The target is the inhibitor of vertebrate lysozyme from Burkholderia, one of a family of proteins that shield bacteria from host lysozyme.

Target sequence: MIRSFFPSSIRRAALAVTIAGIAGAAVAADEPAPTFSEAIAQSAHRAEWKRMISSEKRVPGWLKSDNRVSSPYRREQVEGASYLVGWMCKPHDCAANQFYGVIDEDSHRMWGMLVTLPQTPGAYDAPSKYASFRWFGKPDERMKTYLQDQLKQDPNWK

Our starting minibinder, 66 residues long: MRIKKIIVRYADGDVEIEPRSLGLNVKIVGALLVPASLKLWVYDEHGFAYAVPVRSDPEIIVEPED

The two are predicted to dock like this:
């Protein structure tokens, strides 16, 4: 059976403003969800993450570090298969250094898209004109399209 | 309310988190410190949440815009 494309309308998890984030956030509130960075570190997935990263040359240090800014992950069901989907970025420079990722929960196979912006004037104002993409895990065309669709749904992608 | 910056204060120094450090043209509208899991959750105006890793014993100071 040929897998269909992931739904193009998959959206990042939106968290209601029920959190005391309006002013002076307090400690002890429950966190929104487990993060994609934590999903990679799970015992079931850690070996495949390390294998995927080690198969690439010149991987940025922030991506190899445990010190990553991360979205929550969400679970997607496509034709009976389960995937974890999420996003990570470089601390203090997320605008120019982002990684969109997918984990197959059954096979533990992973794919990713590293998105970088150059230090060119105007790049941050028109990221779609300047961004470079680097593929991890040898995604096929359907997976590449899915990963790009996640990025294109970001309101800041212009 | 929009947040200009978040300062994460430790005994040995401060770390600043500004909107541009978290994404392309993002505006921060909320923050939630979860010390038990060593995370600072940051919320943008579009409803997305970002977990920034923190060390033990953090404090936060939120500077509002304006």
């Amino acid at each position: 059976m040929i897998r269909s494309f992931f739904p193009s309308s998959i959206r990042r998890a939106a968290l209601a403003v029920t959190i005391a984030g309006i002013a002076g956030a307090a400690v002890a509130a429950d966190e929104p969800a487990p993060t994609f960075s934590e999903a990679i570190a799970q015992s079931a997935h850690r070996a495949e993450w390390k294998r995927m990263i080690s198969s690439e040359k010149r991987v940025p240090g922030w991506l190899k570090s445990d010190n990553r800014v991360s979205s929550p992950y969400r679970r997607e069901q496509v034709e009976g298969a389960s995937y974890l989907v999420g996003w990570m970025c470089k601390p203090h420079d997320c605008a120019a250094n982002q990684f969109y990722g997918v984990i197959d929960e059954d096979s533990h196979r992973m794919w990713g898209m590293l998105v970088t912006l150059p230090q060119t004037p105007g790049a941050y104002d028109a990221p779609s004109k300047y961004a470079s993409f680097r593929w991890f895990g040898k995604p096929d065309e359907r997976m590449k399209t899915y990963l790009q669709d996640q990025l294109k749904q970001d309101p800041n992608w212009k | 309310m929009r947040i200009k910056k978040i300062i994460v204060r430790y005994a040995d120094g401060d770390v600043e988190i500004e909107p541009r450090s978290l994404g392309l043209n993002v505006k921060i509208v909320g923050a939630l410190l979860v010390p038990a899991s060593l995370k600072l959750w940051v919320y943008d105006e579009h409803g997305f949440a970002y977990a920034v890793p923190v060390r033990s014993d953090p404090e936060i100071i939120v500077e509002p815009e304006d």

The site is mostly loops. The binder's strands meet the target's acidic E31 and E38 and its stretch from N67 to P72, while a binder loop reaches toward the target's H92, A95 and N156. Every structure and outcome here is a computational prediction, and none comes from an assay. We compare each mutant with the parent, the best design so far. Mutations are always in the binder.

## Y43→Q and F48→Y

Y43 rests against the target's P32, and F48 grazes its P155. The mutant is a far poorer predicted binder. It cannot be placed reliably on the target, so the cause is unclear, and the starting design remains the parent.

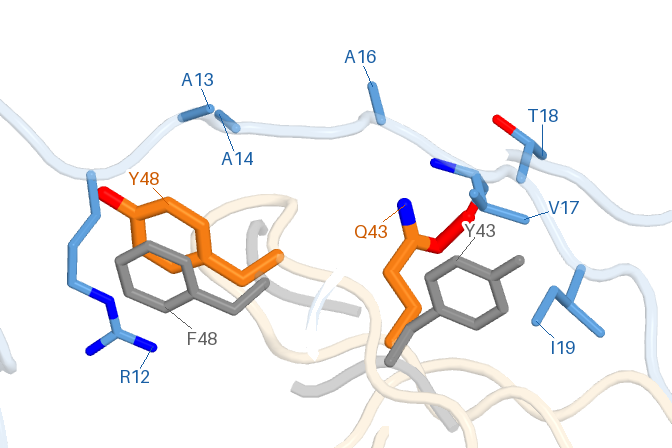
Y43→Q and F48→Y with target R12, A13 and I19, showing old side chains in gray, new ones in orange and target residues in blue. Only one of the repeated predictions is pictured each time, with dashes for its possible hydrogen bonds; the description keeps to bonds found in a majority of the models.

## K39→N and W41→F

K39 forms salt bridges with target E31 and E38. W41 hydrogen-bonds to that same E31 and lies against target P32, T35 and P72. This pair comes out far behind in the prediction. The binder shifts, N39 makes only glancing contacts, and F41 keeps just target T35. Losing both the positive charge and the broad indole ring probably undoes this patch.

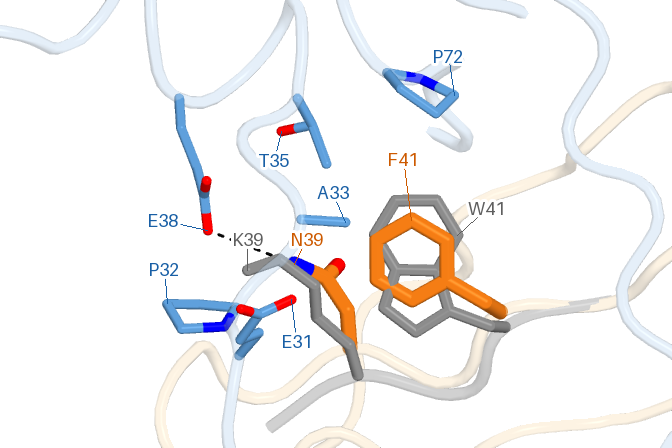
K39→N and W41→F among target E31, P32, T35, E38 and P72.

## M1→Y and V52→E

M1 has no steady partner, while V52 sits against target V69. The mutations are predicted to be strongly deleterious. No dependable binding mode emerges, but a carboxylate beside a nonpolar valine is a plausible cost.

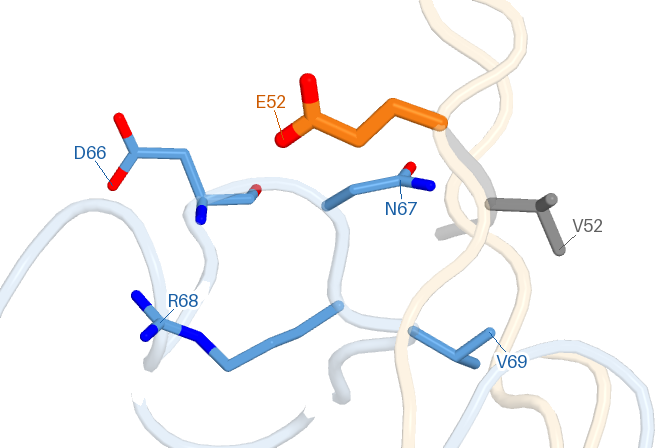
V52→E, overlaid on the parent's pose, with target N67, R68 and V69.

## L24→I and A31→V

L24, in the loop, touches target A95, P127 and N156, and its backbone hydrogen-bonds to the last. Binder A31 makes no lasting contact. The mutant is a better predicted binder and becomes the parent.

In a shifted pose, I24 meets target A95, Y124 and P127, while binder F48 and A49 settle against target P155 and P72, respectively. V31 still has no steady partner, so the reshaped loop contact seems the likelier cause, though neither mutation is tested alone.

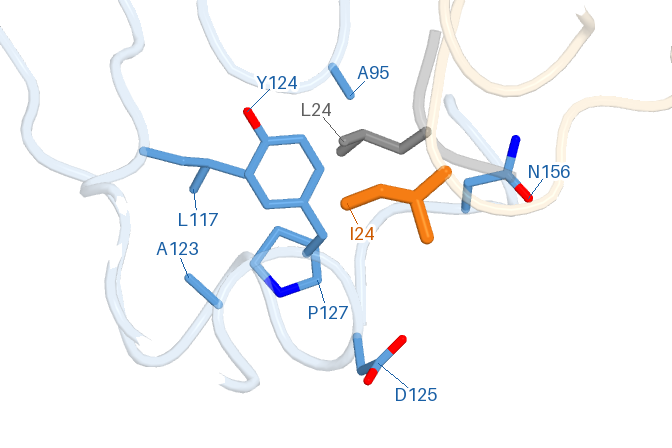
L24→I with target A95, Y124, P127 and N156.

## V34→D and W41→Y

V34 touches target E31, and W41 spans target E31, P32, T35 and P72. We expect a much weaker binder from this pair. Its placement is uncertain. Aspartate may repel the glutamate, and tyrosine may cover too little of the patch.

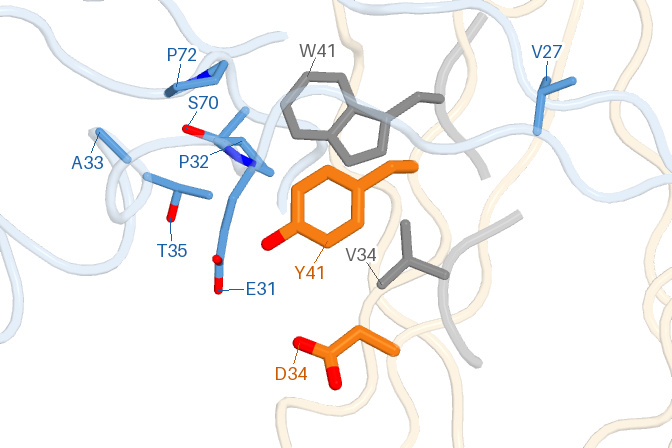
V34→D and W41→Y with target E31, P32, T35 and P72.

## G23→S and S37→T

Both sit in loops: G23 brushes target A95, and S37 hydrogen-bonds to target E31. The prediction puts this mutant far behind. S23 only skims target C94, A95, D154 and N156, and T37 loses the hydrogen bond. That loss, or giving up glycine's backbone freedom, could be responsible.

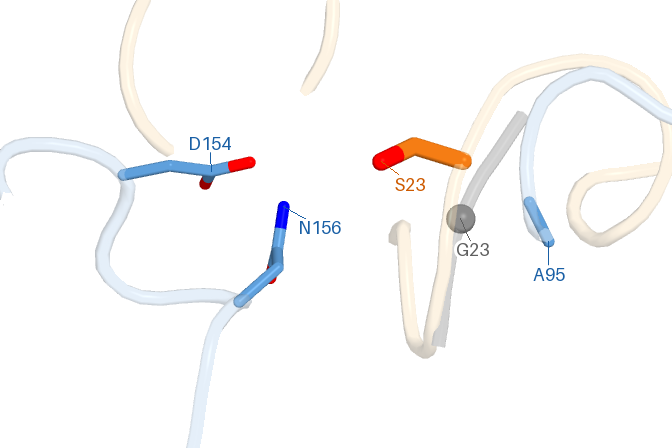
G23→S with target A95, D154 and N156.

## L32→I and K39→Y

Binder L32 leans on target D30, while K39 pairs with target E31 and E38. The result is a far poorer predicted binder, with no trustworthy pose. Tyrosine cannot replace those salt bridges, which may explain it.

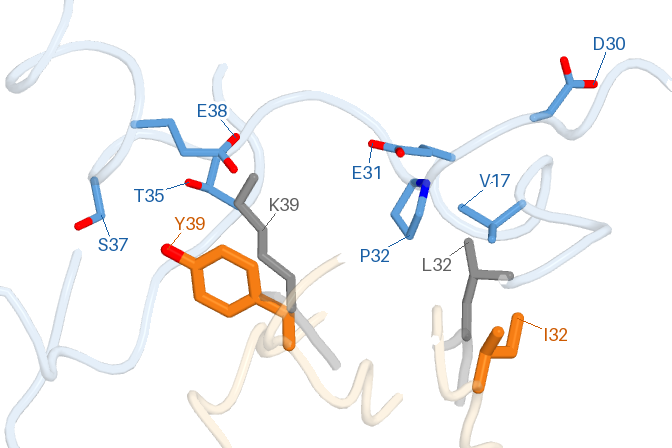
L32→I and K39→Y with target D30, E31, T35 and E38.

## I24→Q and A51→T

I24 nestles against target A95, Y124 and P127, and A51 shares a backbone hydrogen bond with target S70. The pair is predicted to be highly deleterious, and its contacts are unresolved. Glutamine may be too polar for that surface, or threonine may crowd the backbone pairing.

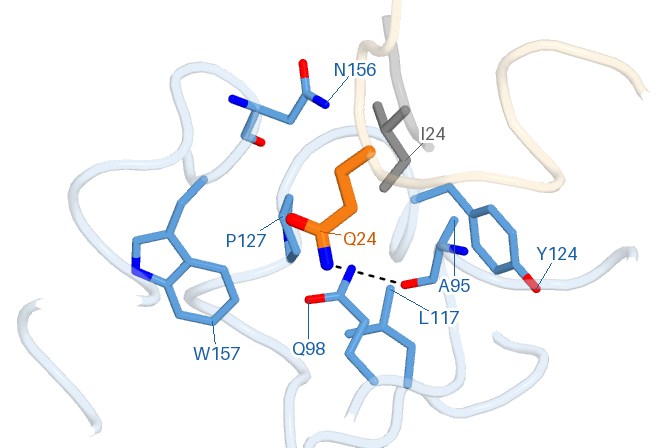
I24→Q with target A95, Y124, P127 and W157.

## V26→L and Y43→H

V26 lightly touches target N156, and Y43 lies against target P32. This mutant is expected to be a much weaker binder. With no reliable complex, we cannot tell whether the larger loop residue or the smaller, more polar ring matters more.

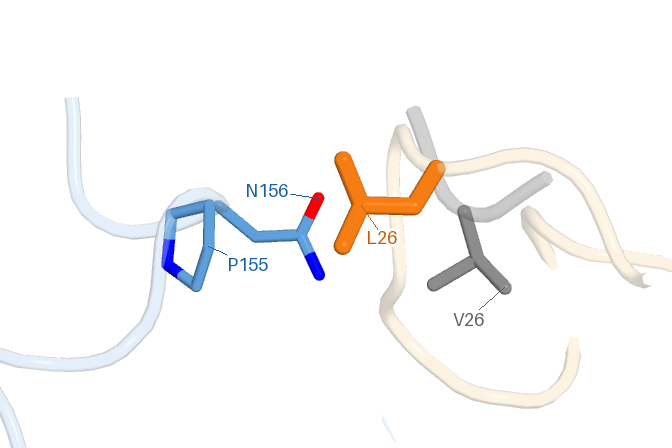
V26→L with target P155 and N156.

## S21→D and V31→A

S21 contacts target H92 and makes a backbone hydrogen bond with target C94. Binder V31 has no steady contact. The mutant comes out ahead in the prediction and is our new parent, keeping I24 and restoring the original alanine.

D21 preserves both interactions. The pose shifts, bringing binder A31 and L32 to the target's segment around A26, while Y43 loosens from target P32. Aspartate could suit a neighboring histidine, but the contacts do not establish which mutation helps.

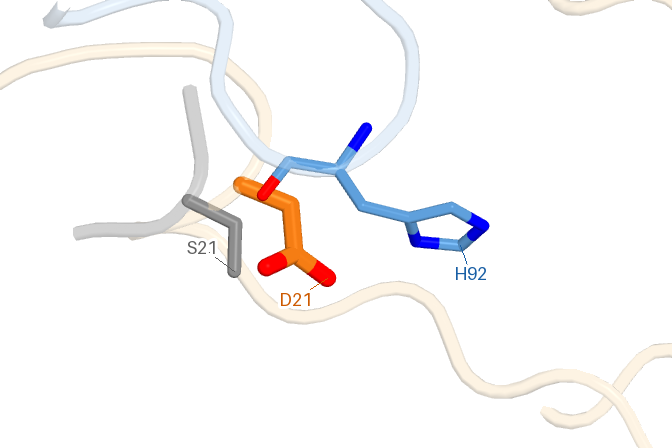
S21→D beside target H92.

## K39→N and F48→L

K39 still bridges to target E31 and E38, and F48 now lies against target R12, A13 and P155. The mutant is a far poorer predicted binder. Its pose is unsettled, though removing the lysine's charge is again a suspect.

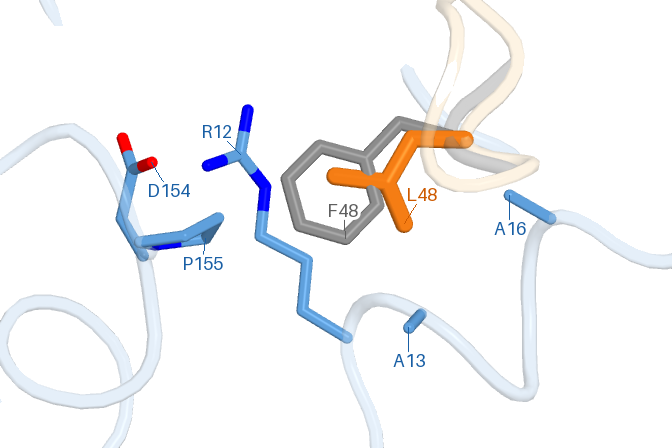
F48→L, overlaid on the parent's pose, with target R12, A13 and P155.

## L22→K and N25→H

In the loop, L22 grazes target W87 and C94, and N25 rests on target N156. These mutations are predicted to be strongly deleterious. K22 does lie against target W87, but H25 leaves target N156, and the shifted binder loses contacts with target H92, A26 and R12. Those losses probably outweigh the gain.

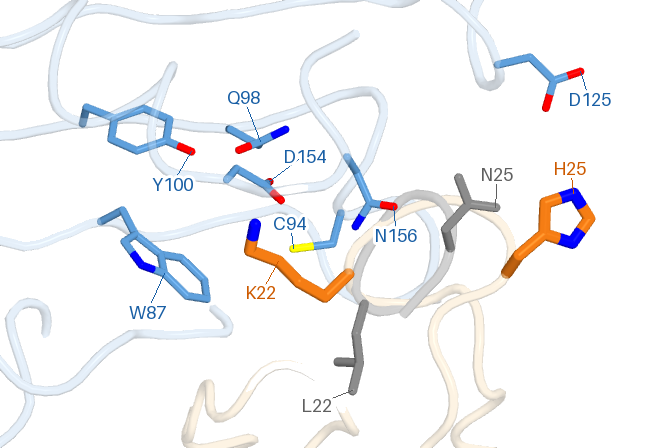
L22→K and N25→H with target W87, C94, D125 and N156.

## W41→D and Y43→Q

W41 hydrogen-bonds to target E31 and covers target P32, A33, T35 and P72. Y43 only skims target I19 and P32. The mutant falls far behind in the prediction, without a credible placement. Aspartate likely fails to cover the prolines while adding negative charge near a glutamate.

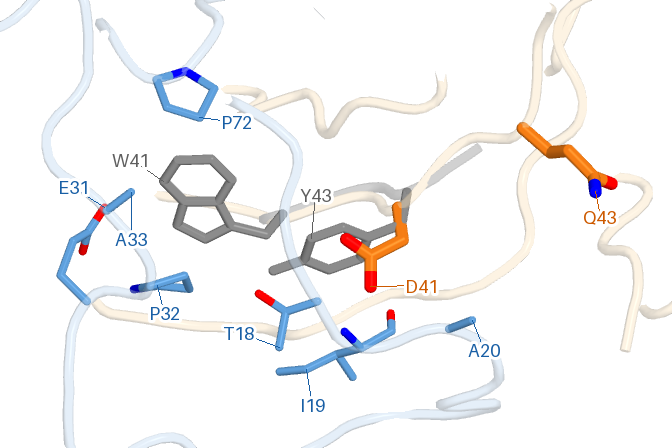
W41→D and Y43→Q, overlaid on the parent's pose, with target I19, E31, P32 and P72.

## V8→I and F48→K

V8 has no stable contact with the target, whereas F48 meets its R12, A13 and P155. We expect a far weaker binder here. The binding mode is unresolved. In this parent's arrangement, lysine might sacrifice aromatic packing and sit uncomfortably near the arginine.

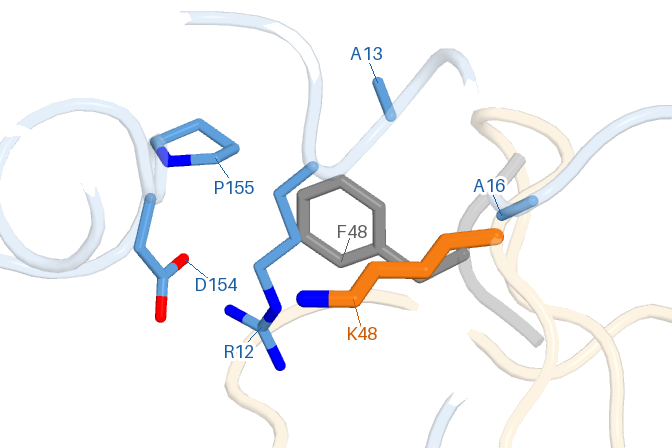
F48→K, overlaid on the parent's pose, with target R12, D154 and P155.

## K39→Q and P53→Y

K39 holds its salt bridges, and P53 fits against target N67, R68 and V69. This is a much poorer predicted binder, with no clear placement. Glutamine lacks the charge, and tyrosine may be too bulky for proline's place.

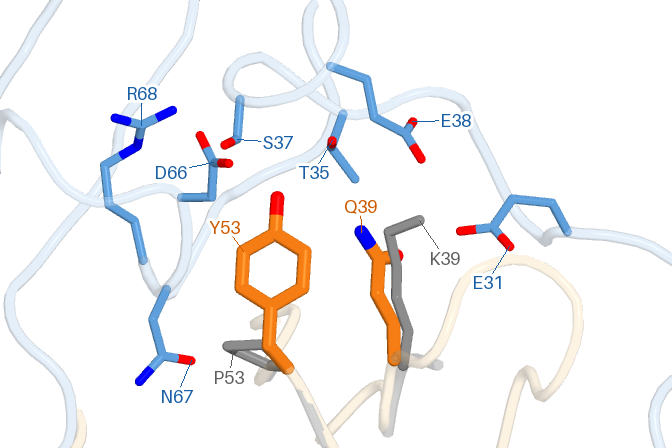
K39→Q and P53→Y, overlaid on the parent's pose, with target E31, E38, N67 and R68.

## N25→D, L33→A and Y43→R

N25 contacts target N156, L33 brushes target A26 and A28, and Y43 grazes target I19 and P32. The trio comes out far behind in the prediction. No dependable contacts are available to explain why.

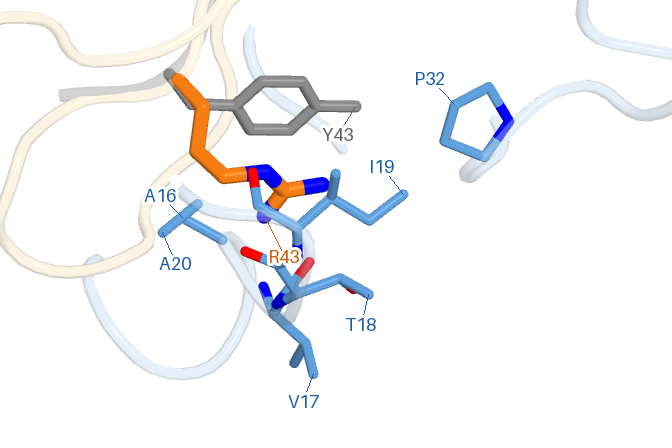
Y43→R, overlaid on the parent's pose, with target I19 and P32.

## I24→P, L32→R and F48→K

I24 touches target A95, Y124 and P127, with a backbone hydrogen bond to target N156. L32 lies against target A26 and A28, and F48 against target R12, A13 and P155. The mutant is expected to be a stronger binder, and all three mutations are kept.

The pose shifts. P24 meets target A95, P127 and W157, and R32 hydrogen-bonds to the backbone of target D30. K48 lies along target W87 and forms a salt bridge with target D154. Binder N25 gains a hydrogen bond to the backbone of target N156, although W41 loses its bond to target E31 and binder D44 approaches the like-charged D154.

Recall that F48→K fares badly alongside V8→I. Its new companions may let the lysine reach an acidic partner, but the credit belongs to the combination.

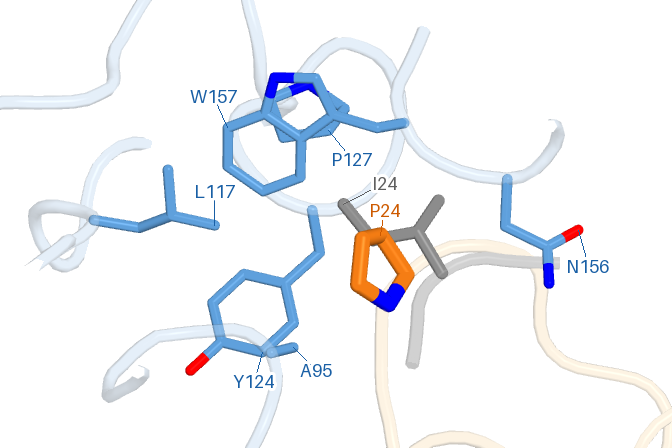
I24→P with target A95, Y124, P127 and W157.

## What this target wants

That last mutant is the best design, a far better predicted binder than the start, with a confidently modelled interface. Its net mutations are S21→D, L24→P, L32→R and F48→K.

Final sequence: MRIKKIIVRYADGDVEIEPRDLGPNVKIVGARLVPASLKLWVYDEHGKAYAVPVRSDPEIIVEPED

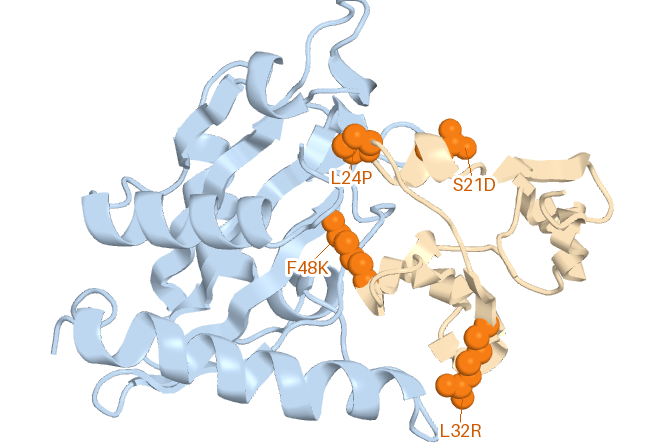
The final complex, with the target pale blue, the binder pale orange and side chains that differ from the start as orange spheres.

The predictions favor a positive charge at binder position 39, facing target E38, and tryptophan at 41, covering target P32, T35 and P72. On the next strand, they favor nonpolar packing from Y50, V52 and P53 around target V69, with A51 bonded backbone to backbone with target S70.

In the binder's loop, they favor a compact nonpolar residue at 24 against target A95 and P127, flanked by D21 at target H92 and C94, and N25 at target N156. Basic side chains at binder 32 and 48 suit the surroundings of target D30 and D154, at least in company with P24.

The predictions argue against neutralizing the binder's K39, shrinking W41, or putting acids at 34 or 52. Every mutant replacing Y43 also falls far behind, although its modest contacts do not explain that. Since all mutations come in groups, each of these preferences remains an inference.